# Side-chain changes in a nanobody against a Hymenobacter CHAP domain

A tryptophan on a helix marked the site studied on this CHAP domain-containing protein from Hymenobacter. The binder was a 118-residue nanobody.

Target sequence: MTETGFNRGPKIKVYLASSGNVEGQPWCGAFVCWCLKVLGLKVPAGAGAAANWFPPERVIYRRGGAMKRKPKTGDCVGFIYGSRIGHVGFVDRWTDDFAITVEGNTGSGHGITREGDGVHKMRRLASQISLVSCWIPR

Starting nanobody: QVQLQESGGGLVQAGGSLRLSCAASGTISNIFFTGWYRQAPGKEREFVATIFSSGGLYYADSVKGRFTISRDNAKNTVYLQMNSLKPEDTAVYYCAVLVLSDSFYMYWGQGTQVTVSS

A model of the two together, with the target as the first chain:
Amino acid sequence: MTETGFNRGPKIKVYLASSGNVEGQPWCGAFVCWCLKVLGLKVPAGAGAAANWFPPERVIYRRGGAMKRKPKTGDCVGFIYGSRIGHVGFVDRWTDDFAITVEGNTGSGHGITREGDGVHKMRRLASQISLVSCWIPR
Amino acid sequence: QVQLQESGGGLVQAGGSLRLSCAASGTISNIFFTGWYRQAPGKEREFVATIFSSGGLYYADSVKGRFTISRDNAKNTVYLQMNSLKPEDTAVYYCAVLVLSDSFYMYWGQGTQVTVSS
């Protein structure tokens, strides 16, 4: 049996580097950036910042607004904290009442798994999701 | 804690077909996606196709319409059906999984050679 990957400690640094950022910075946007880059997809300028994942032309859903299409696996979910988009992750599965998301740099226990700082699947109620954008072409 | 083994590579004439398999073992819960990548001699590794845990699919433009990724959950195996093969498809093909756990890992197989003769 061959083990692959013992780089758990340095992985956050790899995500941050993919977006042009350095260790010690918030990394939820850097995580999304790294995932899209390993899939060969385009990413926004300043991809380490959560807000840059939601330029108006890529937004397909805003809470309280029109849904241009149903969010699906690989779309980006955004969360507004106060007056700005403070967090970004991926849609894993979308329903009318909630989404299952994949999020980096989420420090508190939410949803399906309760893990510390890291990458987690989360269950997010519809009221928790502020907006969704599309970066994976079909 | 995930081990991946590719198989199904080989030598095939242009226009032919091959089916690659990626068998996963070990702790394989919480996979976000499984992907195929390839690396030709002297080139960087490039993305080929992915299947998300939810069933969503995504392909590189160079293989769209010719390659099909699929999954058999009972066998913990992901397949890449490669049709209409071209000499430029010649590469070592790797499967990789992104596993979500206490932390985040991309696990890689050792690769299988595909050679497409003209």

All structures and binding effects reported here were computed, not measured. Numbering ran sequentially along each chain. Each mutant was made from, and compared with, the best design so far, termed the parent.

At the start, binder CDR3 residues L98 and F104 lay against that tryptophan, target W34. Binder F33, F47 and T50 surrounded target L39, while CDR2 reached target T73, I136 and P137.

## 1. F33→H + Y105→H

With F33→H + Y105→H, predicted affinity worsened. In CDR1, H33 still met target L39, but CDR3 position 105 lost its faint contacts, and the shifted binder no longer packed against target T73 or K121. Polar histidine may have suited the leucine less well, although neither change was isolated.

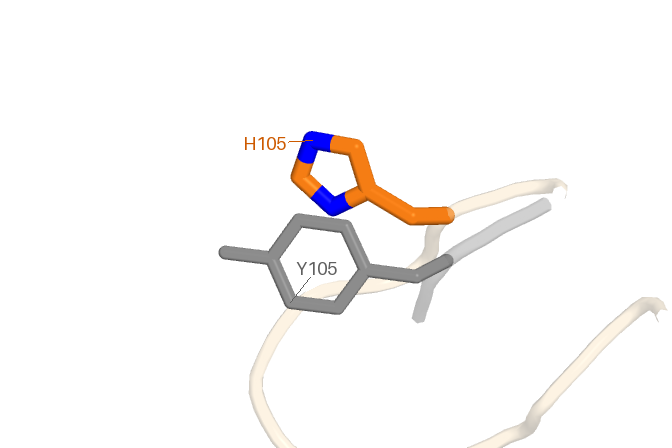
Binder Y105→H is shown with the old binder overlaid on the new pose (old side chain gray, new orange; target residues, blue in other close-ups, are too distant to appear). Throughout, dashed lines are the polar contacts of just the one model drawn; the discussion ignores those that don't recur across predictions.

## 2. S54→V + L100→Q

Relative to the parent, S54→V + L100→Q greatly reduced predicted binding, and the mutant could not be placed reliably. CDR2 residue S54 had hydrogen-bonded to target T73, which a valine side chain cannot do. CDR3 residue L100 had rested on target V102 and K121, where glutamine would offer less hydrophobic surface. Either loss could have been responsible.

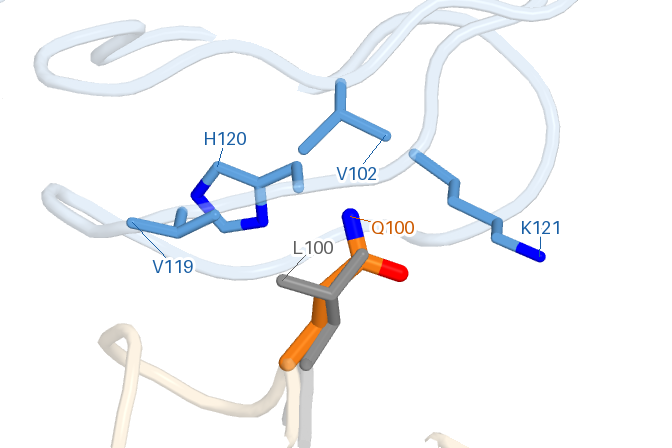
Binder L100→Q is overlaid on the parent's pose, beside target V102, V119 and K121.

## 3. F32→W + D102→G

Under F32→W + D102→G, the modelled interface became much stronger. In CDR1, W32 kept the packing on target F90 and V102 and added a hydrogen bond to target D92, plausibly through its indole NH. In CDR3, D102 had only grazed target D117 and G118, whereas G102 formed a backbone-to-backbone hydrogen bond with target V119. Removing a negative charge near D117 may also have helped. Both changes entered the parent.

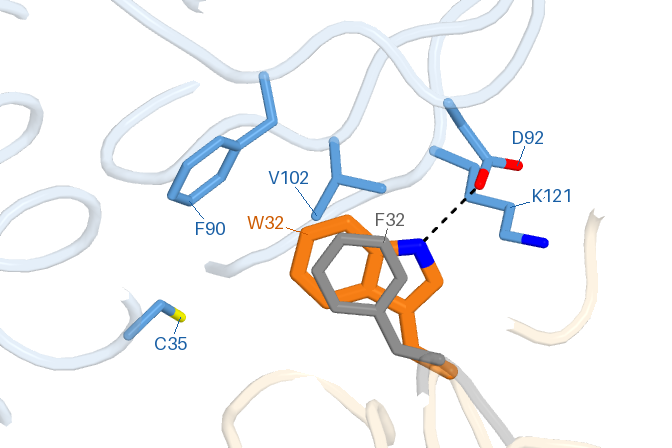
Binder F32→W is shown with target F90, D92 and V102.

## 4. V99→D

For predicted binding, V99→D was essentially inconsequential. Neither side chain at this CDR3 position touched the target consistently, which probably explained the tolerance for charge. The pose did shift: binder F104 left target F31 and W34 and gained a backbone hydrogen bond to Y15, while binder G102 lost its bond. The parent was retained.

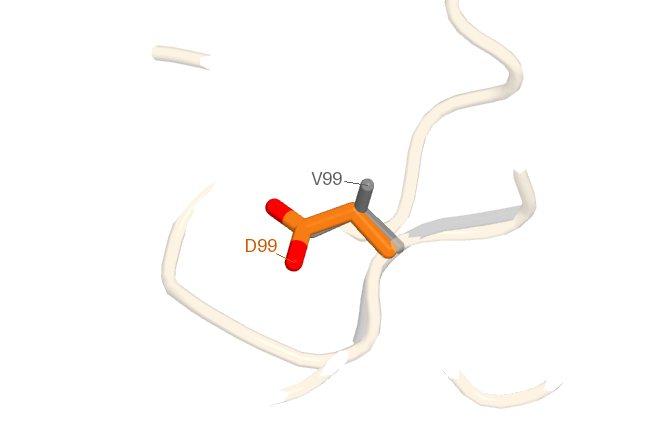
Binder V99→D is shown with no target residue near enough to draw.

## 5. L98→V

When L98→V was introduced, the predicted complex was weaker. Binder L98 had packed against target W34, but V98 made no lasting contact. In this parent, the shorter side chain apparently could not reach the ring.

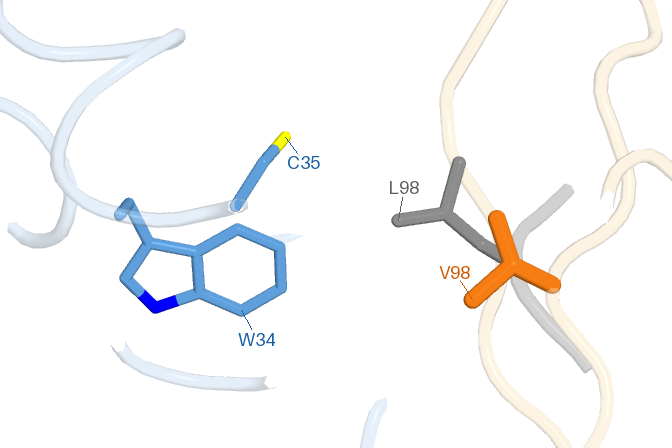
Binder L98→V is shown with target W34 and C35.

## 6. F33→Q + G102→A

With F33→Q + G102→A, computed affinity fell sharply. Binder Q33 only brushed target L39, and A102 lacked glycine's backbone bond to target V119. A polar amide probably covered leucine poorly, and the added methyl may have hindered the loop's approach. The two effects could not be separated.

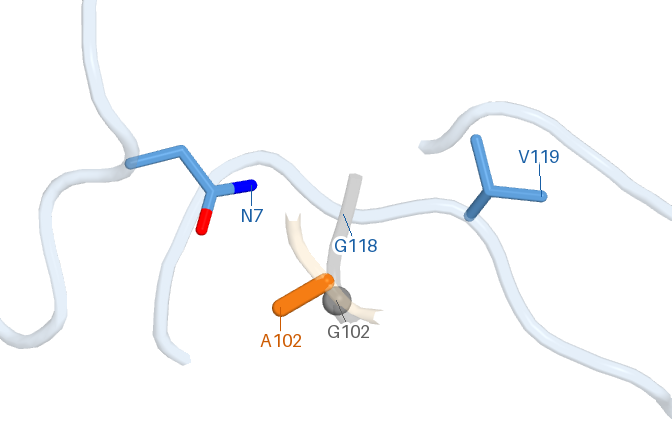
Binder G102→A is shown with target N7, G118 and V119.

## 7. F104→Y + Y105→T

The F104→Y + Y105→T mutant improved predicted binding and became the parent. Binder Y104 packed on target F31, W34 and V119, just as phenylalanine had, and position 105 had no consistent contact before or after. The contacts therefore did not explain the gain.

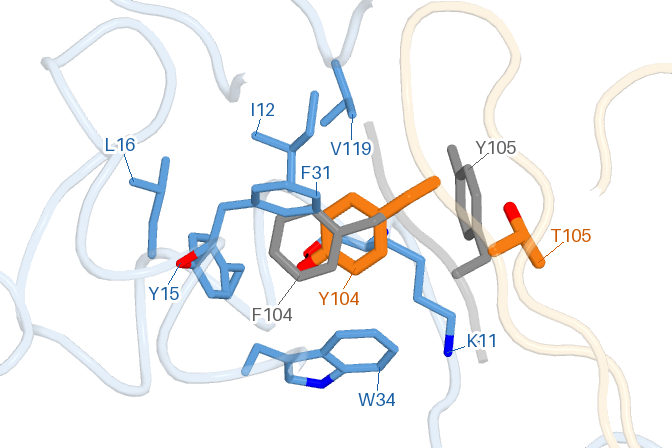
Binder F104→Y + Y105→T is shown with target residues including F31, W34 and V119.

## 8. Y104→I

Under Y104→I, the predicted interface became far weaker. Binder I104 kept tyrosine's partners, adding packing on target Y15 and a backbone hydrogen bond to K11. However, the pose moved, taking binder M106 off target W34 and binder L100 off target V119. A branched aliphatic side chain seemed a poor substitute for a flat ring on this aromatic patch, despite its extra contacts.

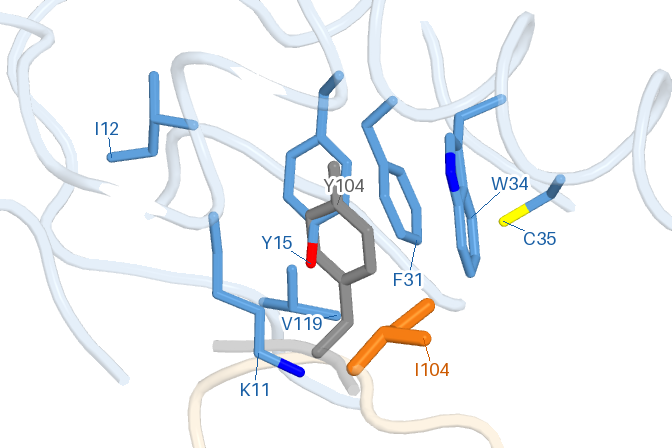
Binder Y104→I is shown with target K11, Y15, F31, W34 and V119.

## 9. L98→I + Y104→F

For modelled binding, L98→I + Y104→F was very harmful. Binder I98 still touched target W34, and F104 added target K11, Y15 and C35 to tyrosine's partners. Binder M106 again lost W34. Since the ring survived, the missing hydroxyl, the altered branching at 98, or both may have unsettled the loop.

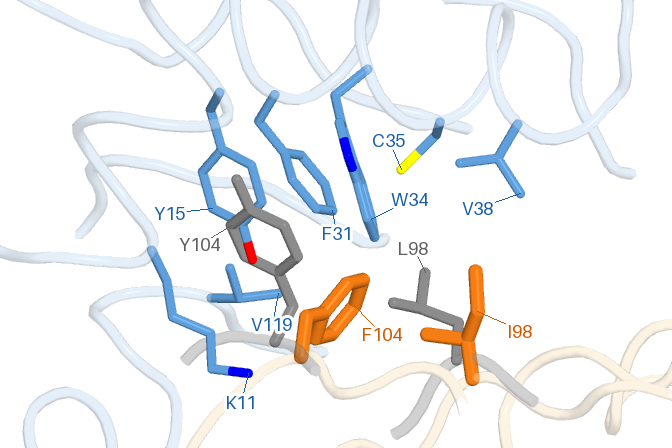
Binder L98→I + Y104→F is shown with target Y15, F31, W34 and C35.

## 10. L98→M + Y104→V

When L98→M + Y104→V was introduced, the predicted complex was much weaker. Binder M98 remained on target W34, while V104 kept tyrosine's partners and bonded to target K11 through its backbone. As in mutants 8 and 9, binder M106 left W34, suggesting that Y104 helped position the loop in this parent.

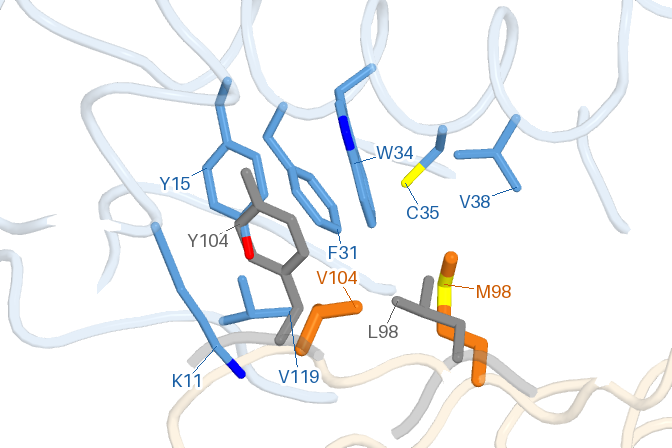
Binder L98→M + Y104→V is shown with target K11, F31, W34 and V119.

## 11. S103→Y

With S103→Y, predicted affinity worsened. This CDR3 serine had scarcely reached target V119, whereas tyrosine packed on target K11, I12, Y15, W27 and G118. In the shifted pose, binder Y104 lost target W34 and binder L100 lost target V102. The bulky ring apparently gained its contacts by displacing its neighbours.

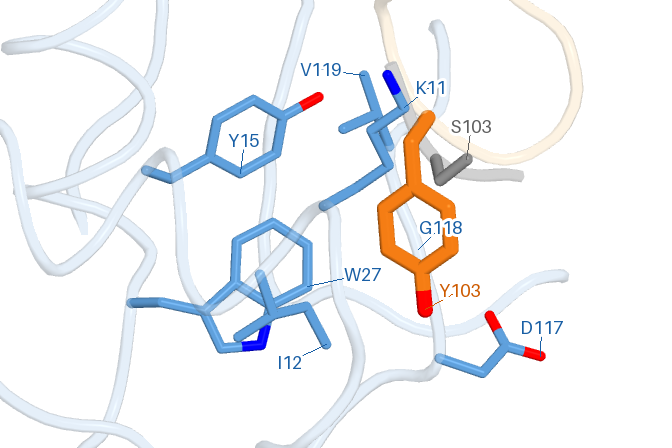
Binder S103→Y is shown with target K11, I12, Y15 and W27.

## 12. W32→F + S103→G

Relative to the parent, W32→F + S103→G greatly reduced computed binding. Binder F32 still covered target F90 and V102 but lost the hydrogen bond to D92. Binder G103 made no stable contact, and L100 left target V119. This agreed with a role for the indole bond, although glycine may also have loosened CDR3.

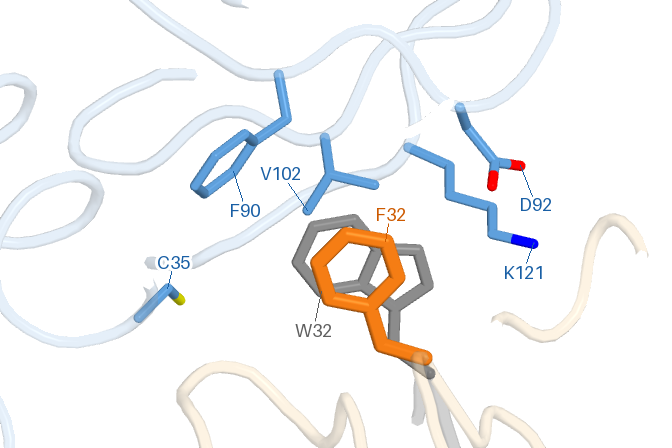
Binder W32→F is shown with target F90, D92 and V102.

## 13. L98→V

Under L98→V, the predicted interface became stronger, and the change was carried forward. Unlike in mutant 5, binder V98 stayed on target W34. The pose shifted: binder T105 gained target V14, G102 moved its backbone bond from target V119 to K11, L100 traded target V102 for K121, and Y104 left target F31. The two parents differed only at 104 and 105, so Y104 and T105 probably allowed an arrangement that suited the shorter side chain.

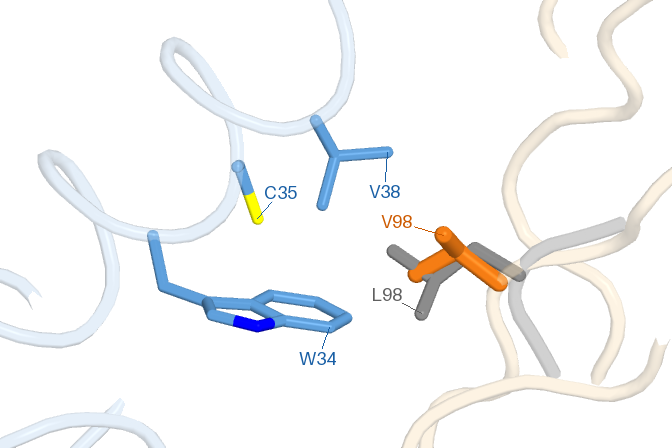
Binder L98→V is shown with target W34, C35 and V38.

## 14. V98→L + S101→A

For predicted binding, V98→L + S101→A was harmful. Binder L98 still met target W34, and A101 lost serine's marginal contacts with target K11 and E115. Binder G102 returned to target V119, and T105 left target V14. This partial reversal of mutant 13 suggested that leucine contributed, though a cost from alanine was not excluded.

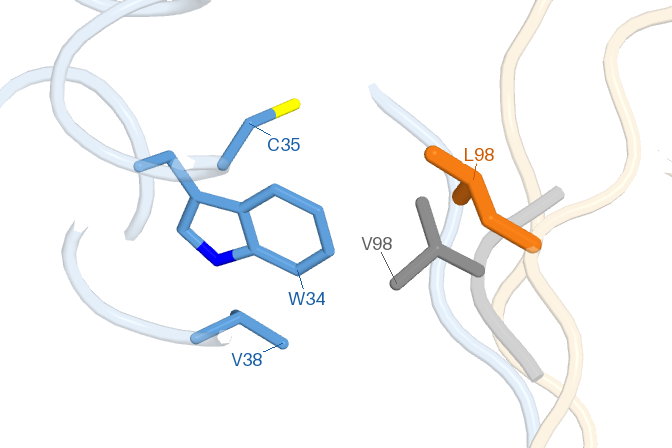
Binder V98→L is shown with target W34, C35 and V38.

## 15. T105→F

When T105→F was introduced, the modelled complex was weaker. In this parent, binder T105 nestled against target K11, V14, Y15 and W34, whereas F105 touched only K11. The ring was probably too large for the space between these helical residues.

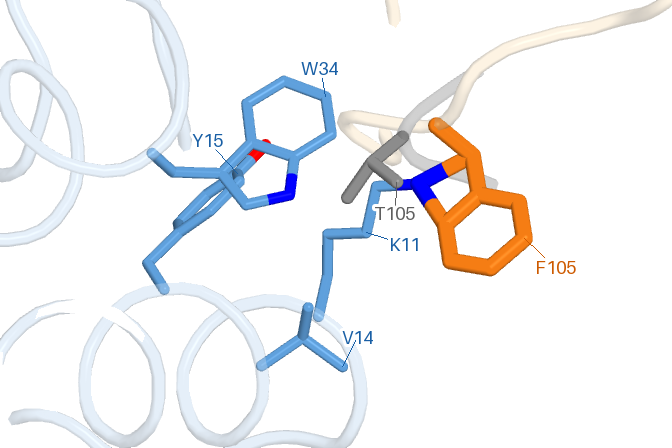
Binder T105→F is shown with target K11, V14, Y15 and W34.

## The resulting design and what the target favored

Mutant 13 was the best design, carrying F32→W + L98→V + D102→G + F104→Y + Y105→T. It was predicted to bind far better than the starting nanobody, with a confidently modelled interface.

Final sequence: QVQLQESGGGLVQAGGSLRLSCAASGTISNIWFTGWYRQAPGKEREFVATIFSSGGLYYADSVKGRFTISRDNAKNTVYLQMNSLKPEDTAVYYCAVVVLSGSYTMYWGQGTQVTVSS

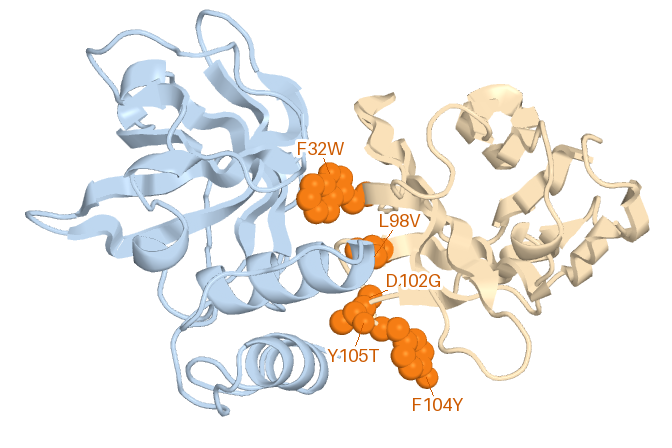
The final complex is shown with the target pale blue, the binder pale orange and the changed side chains as orange spheres.

The predictions favored hydrophobic cover of target W34, supplied by binder V98, T105 and M106. Valine was preferred at 98 only once Y104 and T105 were present, and compact threonine outperformed phenylalanine at 105. Every replacement of Y104 fared much worse, although it was not among the final pose's main contacts.

Target V38 and L39 were covered by binder F33, Y37, F47 and T50, and the loops by F52, S54 and Y58, with S54 hydrogen-bonding to target T73. On the strands, the predictions favored binder W32, whose ring covered target F90 and V102 while bonding to D92, and hydrophobic L100 against target V119 and K121. Glycine at binder 102 offered a backbone hydrogen bond. Support for the choices at 32, 33, 54, 100 and 102 came only from paired changes.

The predictions argued against polar residues at binder 33 and 100, aliphatic residues at 104, and large rings at 103 or 105. Extra contacts were not favored when they came with the loss of existing packing on target W34.